Editing a nanobody against the sulfurtransferase PspE

Our target was PspE, a thiosulfate sulfurtransferase from Bacteroidota. The site combined helices, strands and loops, with hydrophobic side chains lying among polar and charged ones.

The target sequence, possibly a single domain of the protein: MQRLFLSLLFLMSVMTLRAQVYDLEPGIFLQMIEANPHAQVLDLRDPLEFEYRHIPGAVNIQPASVYFLEEVRNQLSASDTLYIYCRMGKSTKEVTQLLLDNGYRVIFNLRGGSVAWDAHLDKERRRKKR

The starting binder, a nanobody of 121 residues: QVQLVESGGGLVQAGGSLRLSCAASGFTISDAYMHWYRQAPGKEREWVAAILFDGGSAHYADSVKGRFTISRDNAKNTVYLQMNSLKPEDTAVYYCNVIVPQPPRDAKSYWGQGTQVTVSA

Modelled complex:
């Protein structure tokens, strides 16, 4: 009984010990989302930017909203990896810390934001036409 | 130096099985995101399976779901792809891919050389 309890504590400790935050180049961000068809993608931009064009499957929730954390908890599970992006990739630092403080332990930021993402997709589209 | 070496490919009849191995060096696989991709002749490279960081959750492309199983052995620093009920359309070069964290918050993608799988009718 004590050995089983200690084994369960060790397993739980390994699963919960590490907060992991990475700033991923667009190509790597795409690989991670591609490899996880249930990827949780959070778009932090203005709703008009989101409506015009966004990463498929993304959920748009603005950090300035007083309901931000409530909406994030309602739509995005803390037990899974969270992929986040803004327009330029510079405004996610405070949001990342807020999410970490609220149980989101694995967070991937899109380096350069939606601007870098769009540039990457255009570059890949041109590579494939060659 | 990060290196990935795939093995276990070969010729097999339809309905058969193969187990691919990806031996990793230069990093610890439990700290990384491991994937299998494949590329059939004349086609784009496509994603097949992945082990996610968050406890080793496995994900699969629809075309292989229920037939392929990705797993890892942390002690051997090796990732496996068990391929059952193989079909001629599974014929491809299979690549191991890894995304390795690079402190403080970066990551890099590395590829193996590939192993050929050929499934005869």
């Amino acid at each position: 009984m004590q050995r089983l309890f200690l084994s369960l504590l060790f397993l739980m400790s390994v699963m919960t010990l590490r907060a992991q935050v990475y700033d991923l180049e667009p190509g790597i961000f795409l690989q991670m989302i591609e490899a996880n068809p249930h990827a949780q993608v959070l778009d932090l931009r203005d709703p008009l930017e989101f409506e015009y064009r966004h990463i498929p499957g993304a959920v748009n929730i603005q950090p300035a909203s007083v309901y931000f954390l409530e909406e994030v908890r309602n739509q995005l599970s803390a037990s899974d990896t969270l992929y986040i992006y803004c327009r330029m990739g510079k405004s996610t630092k405070e949001v990342t810390q807020l999410l970490l403080d609220n149980g989101y332990r694995v967070i991937f930021n899109l380096r350069g934001g939606s601007v870098a993402w769009d540039a990457h997709l255009d570059k890949e589209r041109r590579r494939k036409k060659r | 130096q990060v290196q990935l070496v795939e093995s276990g490919g070969g010729l097999v009849q339809a309905g058969g099985s193969l187990r691919l191995s990806c031996a990793a060096s230069g990093f610890t696989i439990s700290d990384a995101y491991m994937h299998w991709y494949r590329q059939a002749p004349g086609k784009e490279r496509e994603w097949v399976a992945a082990i996610l960081f968050d406890g080793g959750s496995a994900h699969y492309a629809d075309s292989v779901k229920g037939r392929f199983t990705i797993s890892r052995d942390n002690a051997k620093n090796t990732v496996y792809l068990q391929m059952n009920s193989l079909k001629p359309e599974d014929t491809a070069v299979y690549y191991c891919n890894v995304i390795v964290p690079q402190p403080p918050r970066d990551a890099k993608s590395y590829w193996g050389q590939g192993t050929q799988v050929t499934v005869s009718a």

Numbering runs sequentially along each chain, without an antibody scheme. Every structure, gain, loss and tie here was computed rather than measured. Each mutant was made from the best design up to that point, the working design, and compared with it.

D31E/F53W was predicted to leave binding essentially unchanged. In the binder's CDR1, Asp31 had grazed the target's Arg18, while glutamate found no lasting partner. In CDR2, tryptophan kept Phe53's contact with target Gln20 and also reached Val106, to no evident benefit.

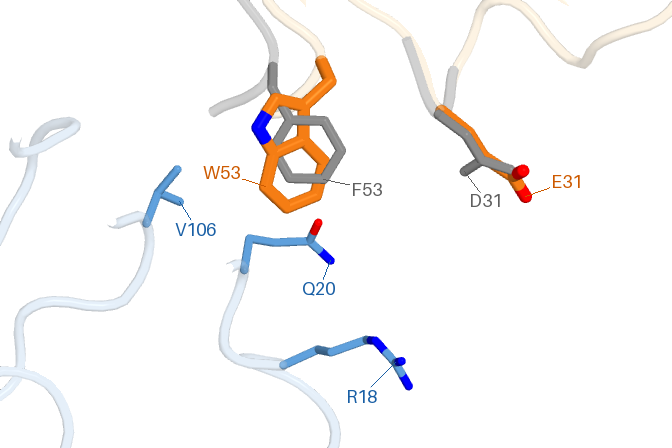
D31E/F53W near target Arg18, Gln20 and Val106, with old side chains gray, new ones orange and target residues blue. These views use one predicted model apiece and draw its polar contacts as dashes; the discussion ignores those that don't recur across predictions.

The A50S/R105E mutant was expected to bind far more weakly. Ala50 in CDR2 had rested on target Ala35. Arg105 in CDR3 had lain against target Val21 and held Asp23 through a salt bridge and a backbone hydrogen bond. The mutant could not be placed reliably. Repulsion between glutamate and Asp23 was plausible, though the serine may also have mattered.

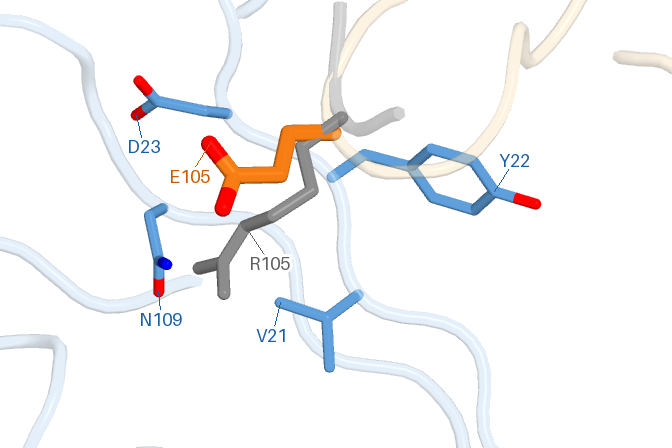
R105E beside target Val21, Tyr22 and Asp23.

The P101L/Q102L mutant bound far more tightly in the model and became the working design. In CDR3, Pro101 had touched target Tyr22, whereas leucine reached both Tyr22 and Phe108, an aromatic pair well suited to a hydrophobic partner. Binder position 102 went from no steady contact to brushing Tyr22. Meanwhile, binder Tyr33 lost target Phe108, and binder Phe53 lost target Gln20.

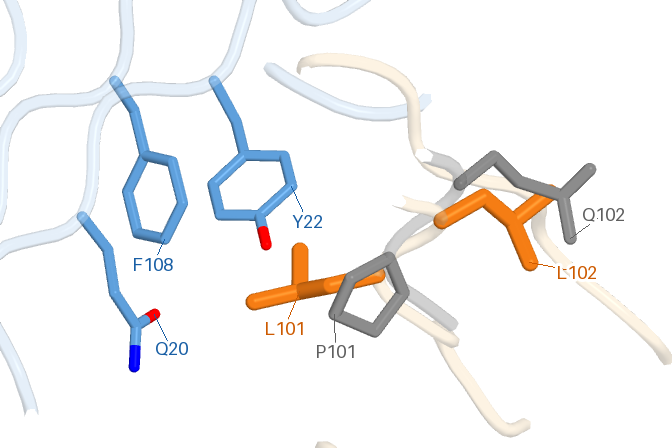
P101L/Q102L with target Gln20, Tyr22 and Phe108.

Y33V, in CDR1, weakened predicted binding. Valine still met target Met32, as tyrosine had, and binder His59 gained contact with target Asn36. The contacts alone did not explain the loss, though a smaller side chain may have covered the methionine less well.

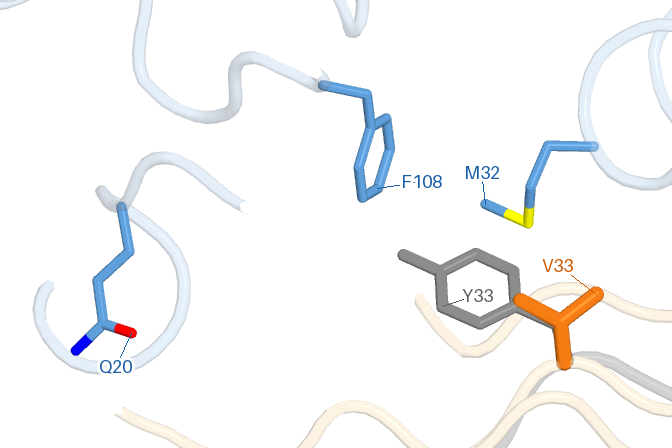
Y33V with target Gln20, Met32 and Phe108.

The I99V/L102Q mutant was expected to bind on par with the working design. Ile99 in CDR3 had nestled against target Ile28, Gln31 and Met32. Valine gave up Gln31 but kept both hydrophobic partners, which perhaps sufficed. Binder residue 102 still skimmed target Tyr22. Neither edit was kept.

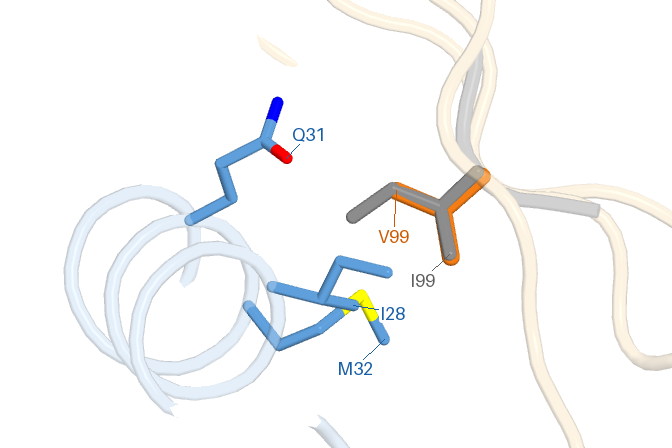
I99V against target Ile28, Gln31 and Met32.

With R105N, the binder was computed to hold about as tightly as before. Asparagine lost arginine's salt bridge to target Asp23 and its contact with Val21, but preserved the backbone hydrogen bond to Asp23. The positive charge therefore seemed dispensable in this setting, although arginine stayed.

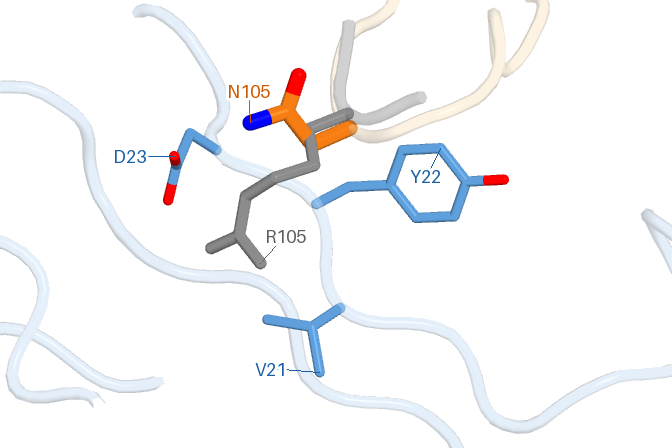
R105N beside target Val21, Tyr22 and Asp23.

L102Q alone made little difference to predicted binding, with either residue only brushing target Tyr22. Leucine stayed, but since restoring the original glutamine cost so little, the earlier large gain could be traced to P101L.

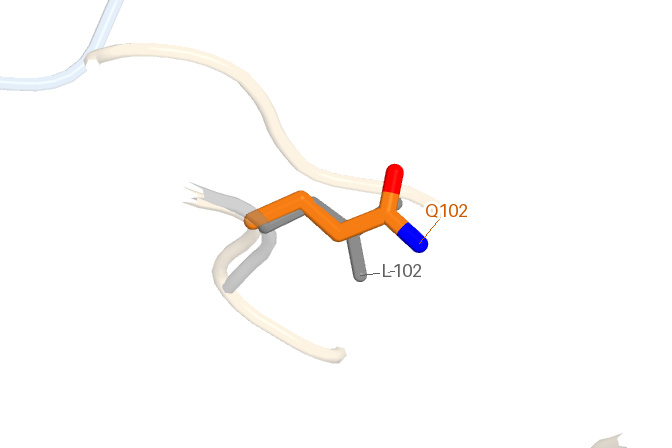
L102Q, with no target residue near enough to draw.

The L52H mutant was predicted to show stronger binding and was carried forward. This CDR2 position traded a faint contact with target Asn36 for one with Ala35. Elsewhere, binder Tyr33 regained target Phe108, and binder His59 settled against Asn36. The benefit may thus have been indirect, with a more polar residue at the rim letting its neighbours sit better.

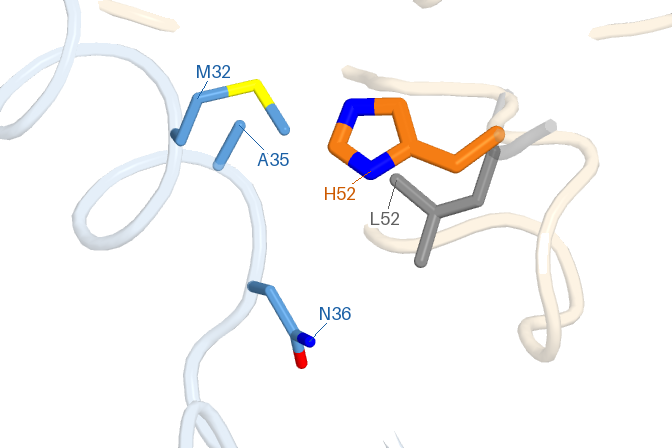
L52H near target Met32, Ala35 and Asn36.

The A107L mutant bound far less tightly in the model. Ala107 in CDR3 had sat on target Ile28; leucine reached Tyr22, Leu24 and Phe108 instead. Binder Ser109 also lost Ile28, while new contacts appeared around target Ala35 to Pro37. The extra bulk probably shifted the binder into a poorer fit, despite the added contacts.

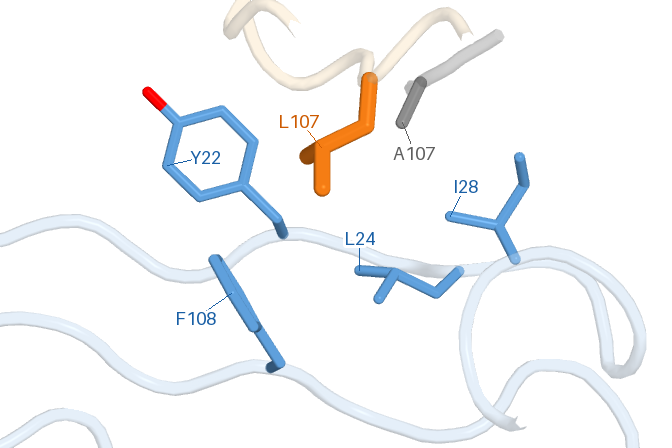
A107L among target Tyr22, Leu24, Ile28 and Phe108.

I99V/L101D reduced the computed affinity. Valine again lost target Gln31, aspartate kept Tyr22 but lost Phe108, and binder Arg105 let go of target Val21 and Asp23. Because valine had been tolerated earlier, the likelier cause was placing a charge against the aromatic patch.

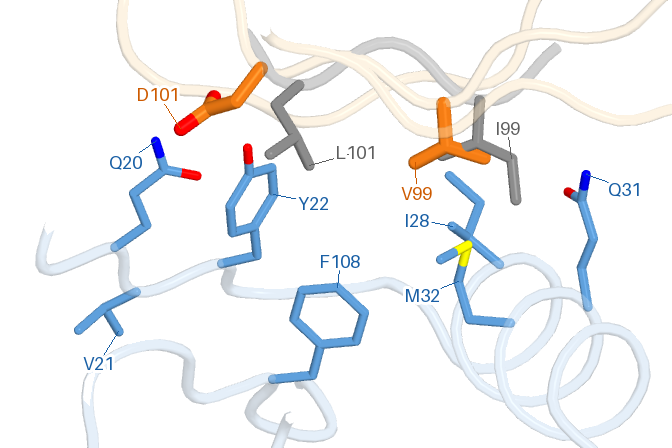
I99V/L101D with target Tyr22, Ile28, Gln31, Met32 and Phe108.

The I99W mutant was expected to show much weaker binding. Isoleucine had fitted against the target helix at Ile28, Gln31 and Met32, but with tryptophan no dependable arrangement emerged. A spot that accepted isoleucine or valine presumably lacked room for the double ring.

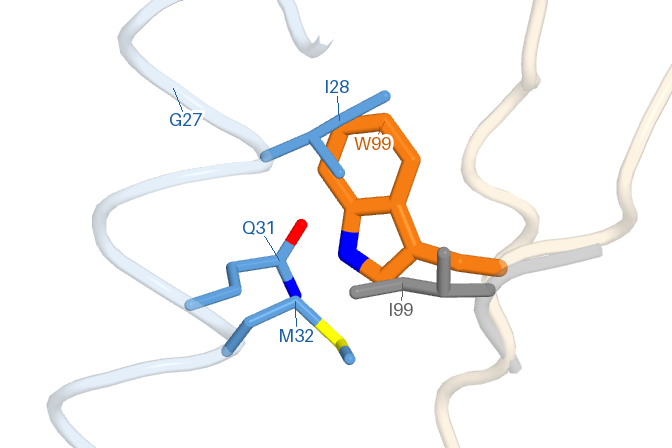
I99W laid onto the earlier design's pose, with target Gly27, Ile28, Gln31 and Met32.

With R105M, the modelled binder held less tightly. Methionine retained the backbone hydrogen bond to target Asp23, but lost the salt bridge and the packing against Val21 and Asp23. Asparagine had survived similar losses in an earlier working design, so polarity beside the aspartate may have mattered more than charge itself.

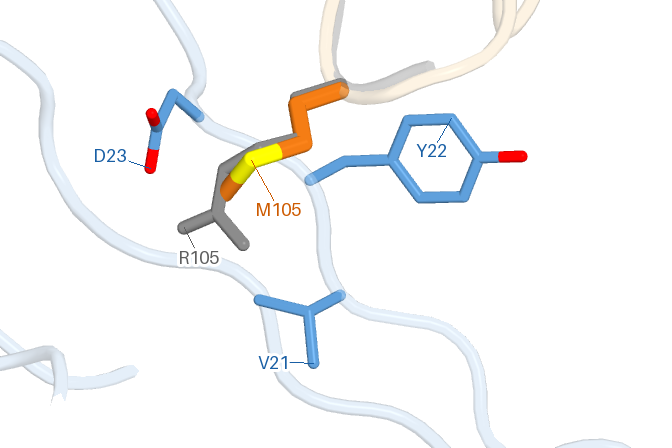
R105M beside target Val21, Tyr22 and Asp23.

P103D/R105F sharply weakened predicted binding. In CDR3, aspartate lost proline's light touch on target Tyr22. Phenylalanine lay against target Val21 and Tyr22 and kept the backbone bond to Asp23, without the salt bridge. Removing a positive charge and adding a negative one may have suited this acidic spot poorly, but neither edit was tested alone.

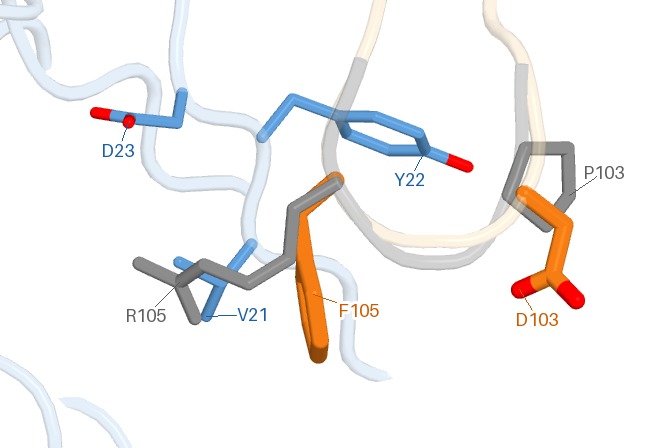
P103D/R105F with target Val21, Tyr22 and Asp23.

The D54E mutant was expected to roughly match the working design and was set aside. The longer acid in CDR2 exchanged a glancing contact with target Thr81 for one with Val106, suggesting a peripheral position.

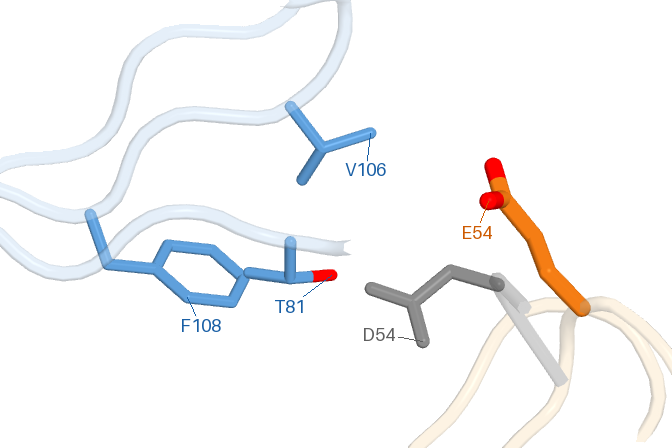
D54E near target Thr81, Val106 and Phe108.

The H52Q/F53P mutant was computed to bind more tightly, and both edits entered the working design. Glutamine grazed target Asn36 where histidine had grazed Ala35, and binder position 53 had no steady partner before or after. These contacts did not explain the gain. Proline might have steadied CDR2, but the two edits were never separated.

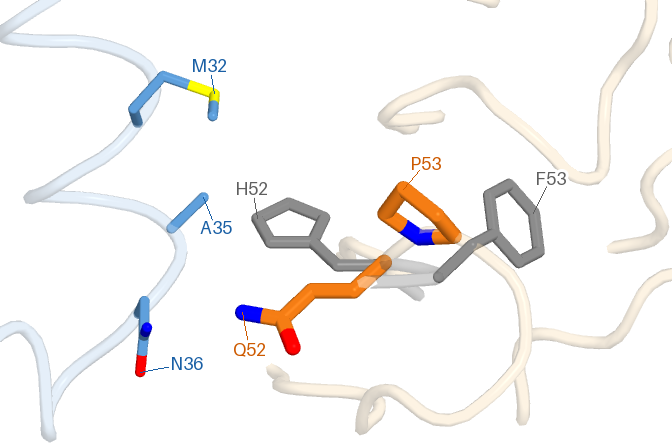
H52Q/F53P near target Met32, Ala35 and Asn36.

P104L left predicted binding about where it was and was not kept. Leucine lost this CDR3 proline's slight contacts with target Val21 and Tyr22. Binder Arg105 stopped packing against target Asp23, while framework Glu44 gained a salt bridge to target Arg127, possibly in compensation.

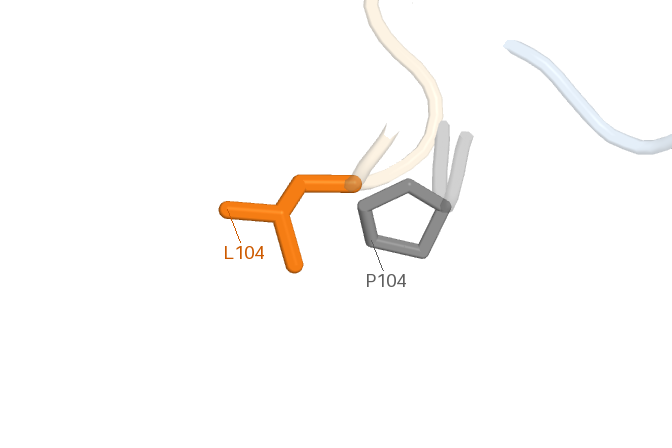
P104L, with no target residue close enough to show.

The Y33Q/D106P mutant was predicted to show far weaker binding. Tyr33 had covered target Met32 and Phe108, whereas glutamine hardly reached Met32. In CDR3, proline removed Asp106's salt bridge to target Arg111, and neighbouring Arg105 lost its packing and its backbone bond to target Asp23. Damage in either loop could have been responsible.

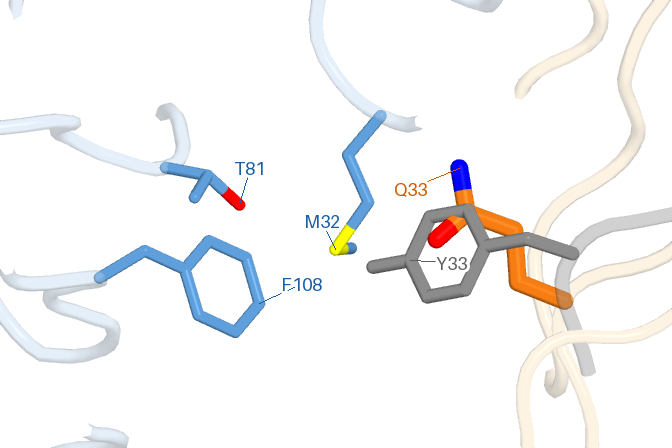
Y33Q with target Met32, Thr81 and Phe108.

The Y33F/H59V mutant bound less tightly in the model. Phenylalanine kept target Met32 but lost Phe108. In CDR2, His59 had touched target Asn36 and Pro37 and hydrogen-bonded to the asparagine; valine met Ala35 and Pro37 without that bond. Each edit removed a polar group, and either could have mattered.

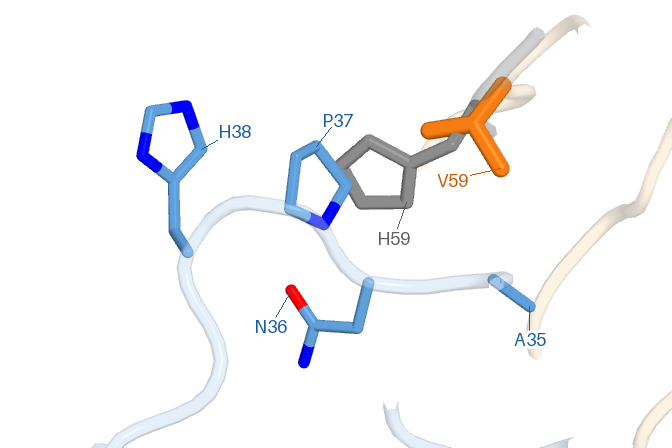
H59V beside target Ala35, Asn36, Pro37 and His38.

The best design overall carried L52Q/F53P/P101L/Q102L. It was predicted to bind far better than the starting nanobody, and its interface was modelled with confidence.

Its sequence: QVQLVESGGGLVQAGGSLRLSCAASGFTISDAYMHWYRQAPGKEREWVAAIQPDGGSAHYADSVKGRFTISRDNAKNTVYLQMNSLKPEDTAVYYCNVIVLLPPRDAKSYWGQGTQVTVSA

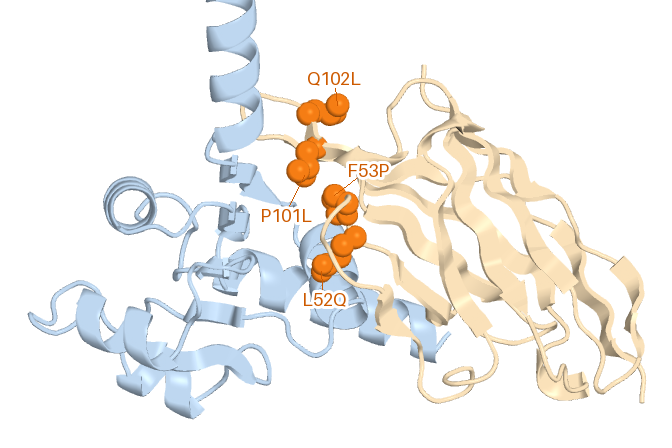
The whole final complex, with the target pale blue, the binder pale orange and side chains that differ from the start as orange spheres.

So what did this target want? The predictions favored a hydrophobic centre of well-matched sizes: leucine at binder position 101 against target Tyr22 and Phe108, tyrosine at 33 over Met32 and Phe108, isoleucine or valine at 99 against Ile28 and Met32, and a small alanine at 107.

Around that centre they favored polar partners. Binder Arg105 paired with target Asp23, with asparagine tolerated in the arginine's place. Binder Asp106 met target Arg111, binder His59 bonded to target Asn36, and a polar residue suited binder position 52. Binder Tyr37, Asn97 and Ser109, never edited, hydrogen-bonded to target Gln31. In the binder, the predictions argued against bulk at 99 or 107, a small residue at 33, a hydrophobic one at 105 and, probably, negative charge at 101 or 105.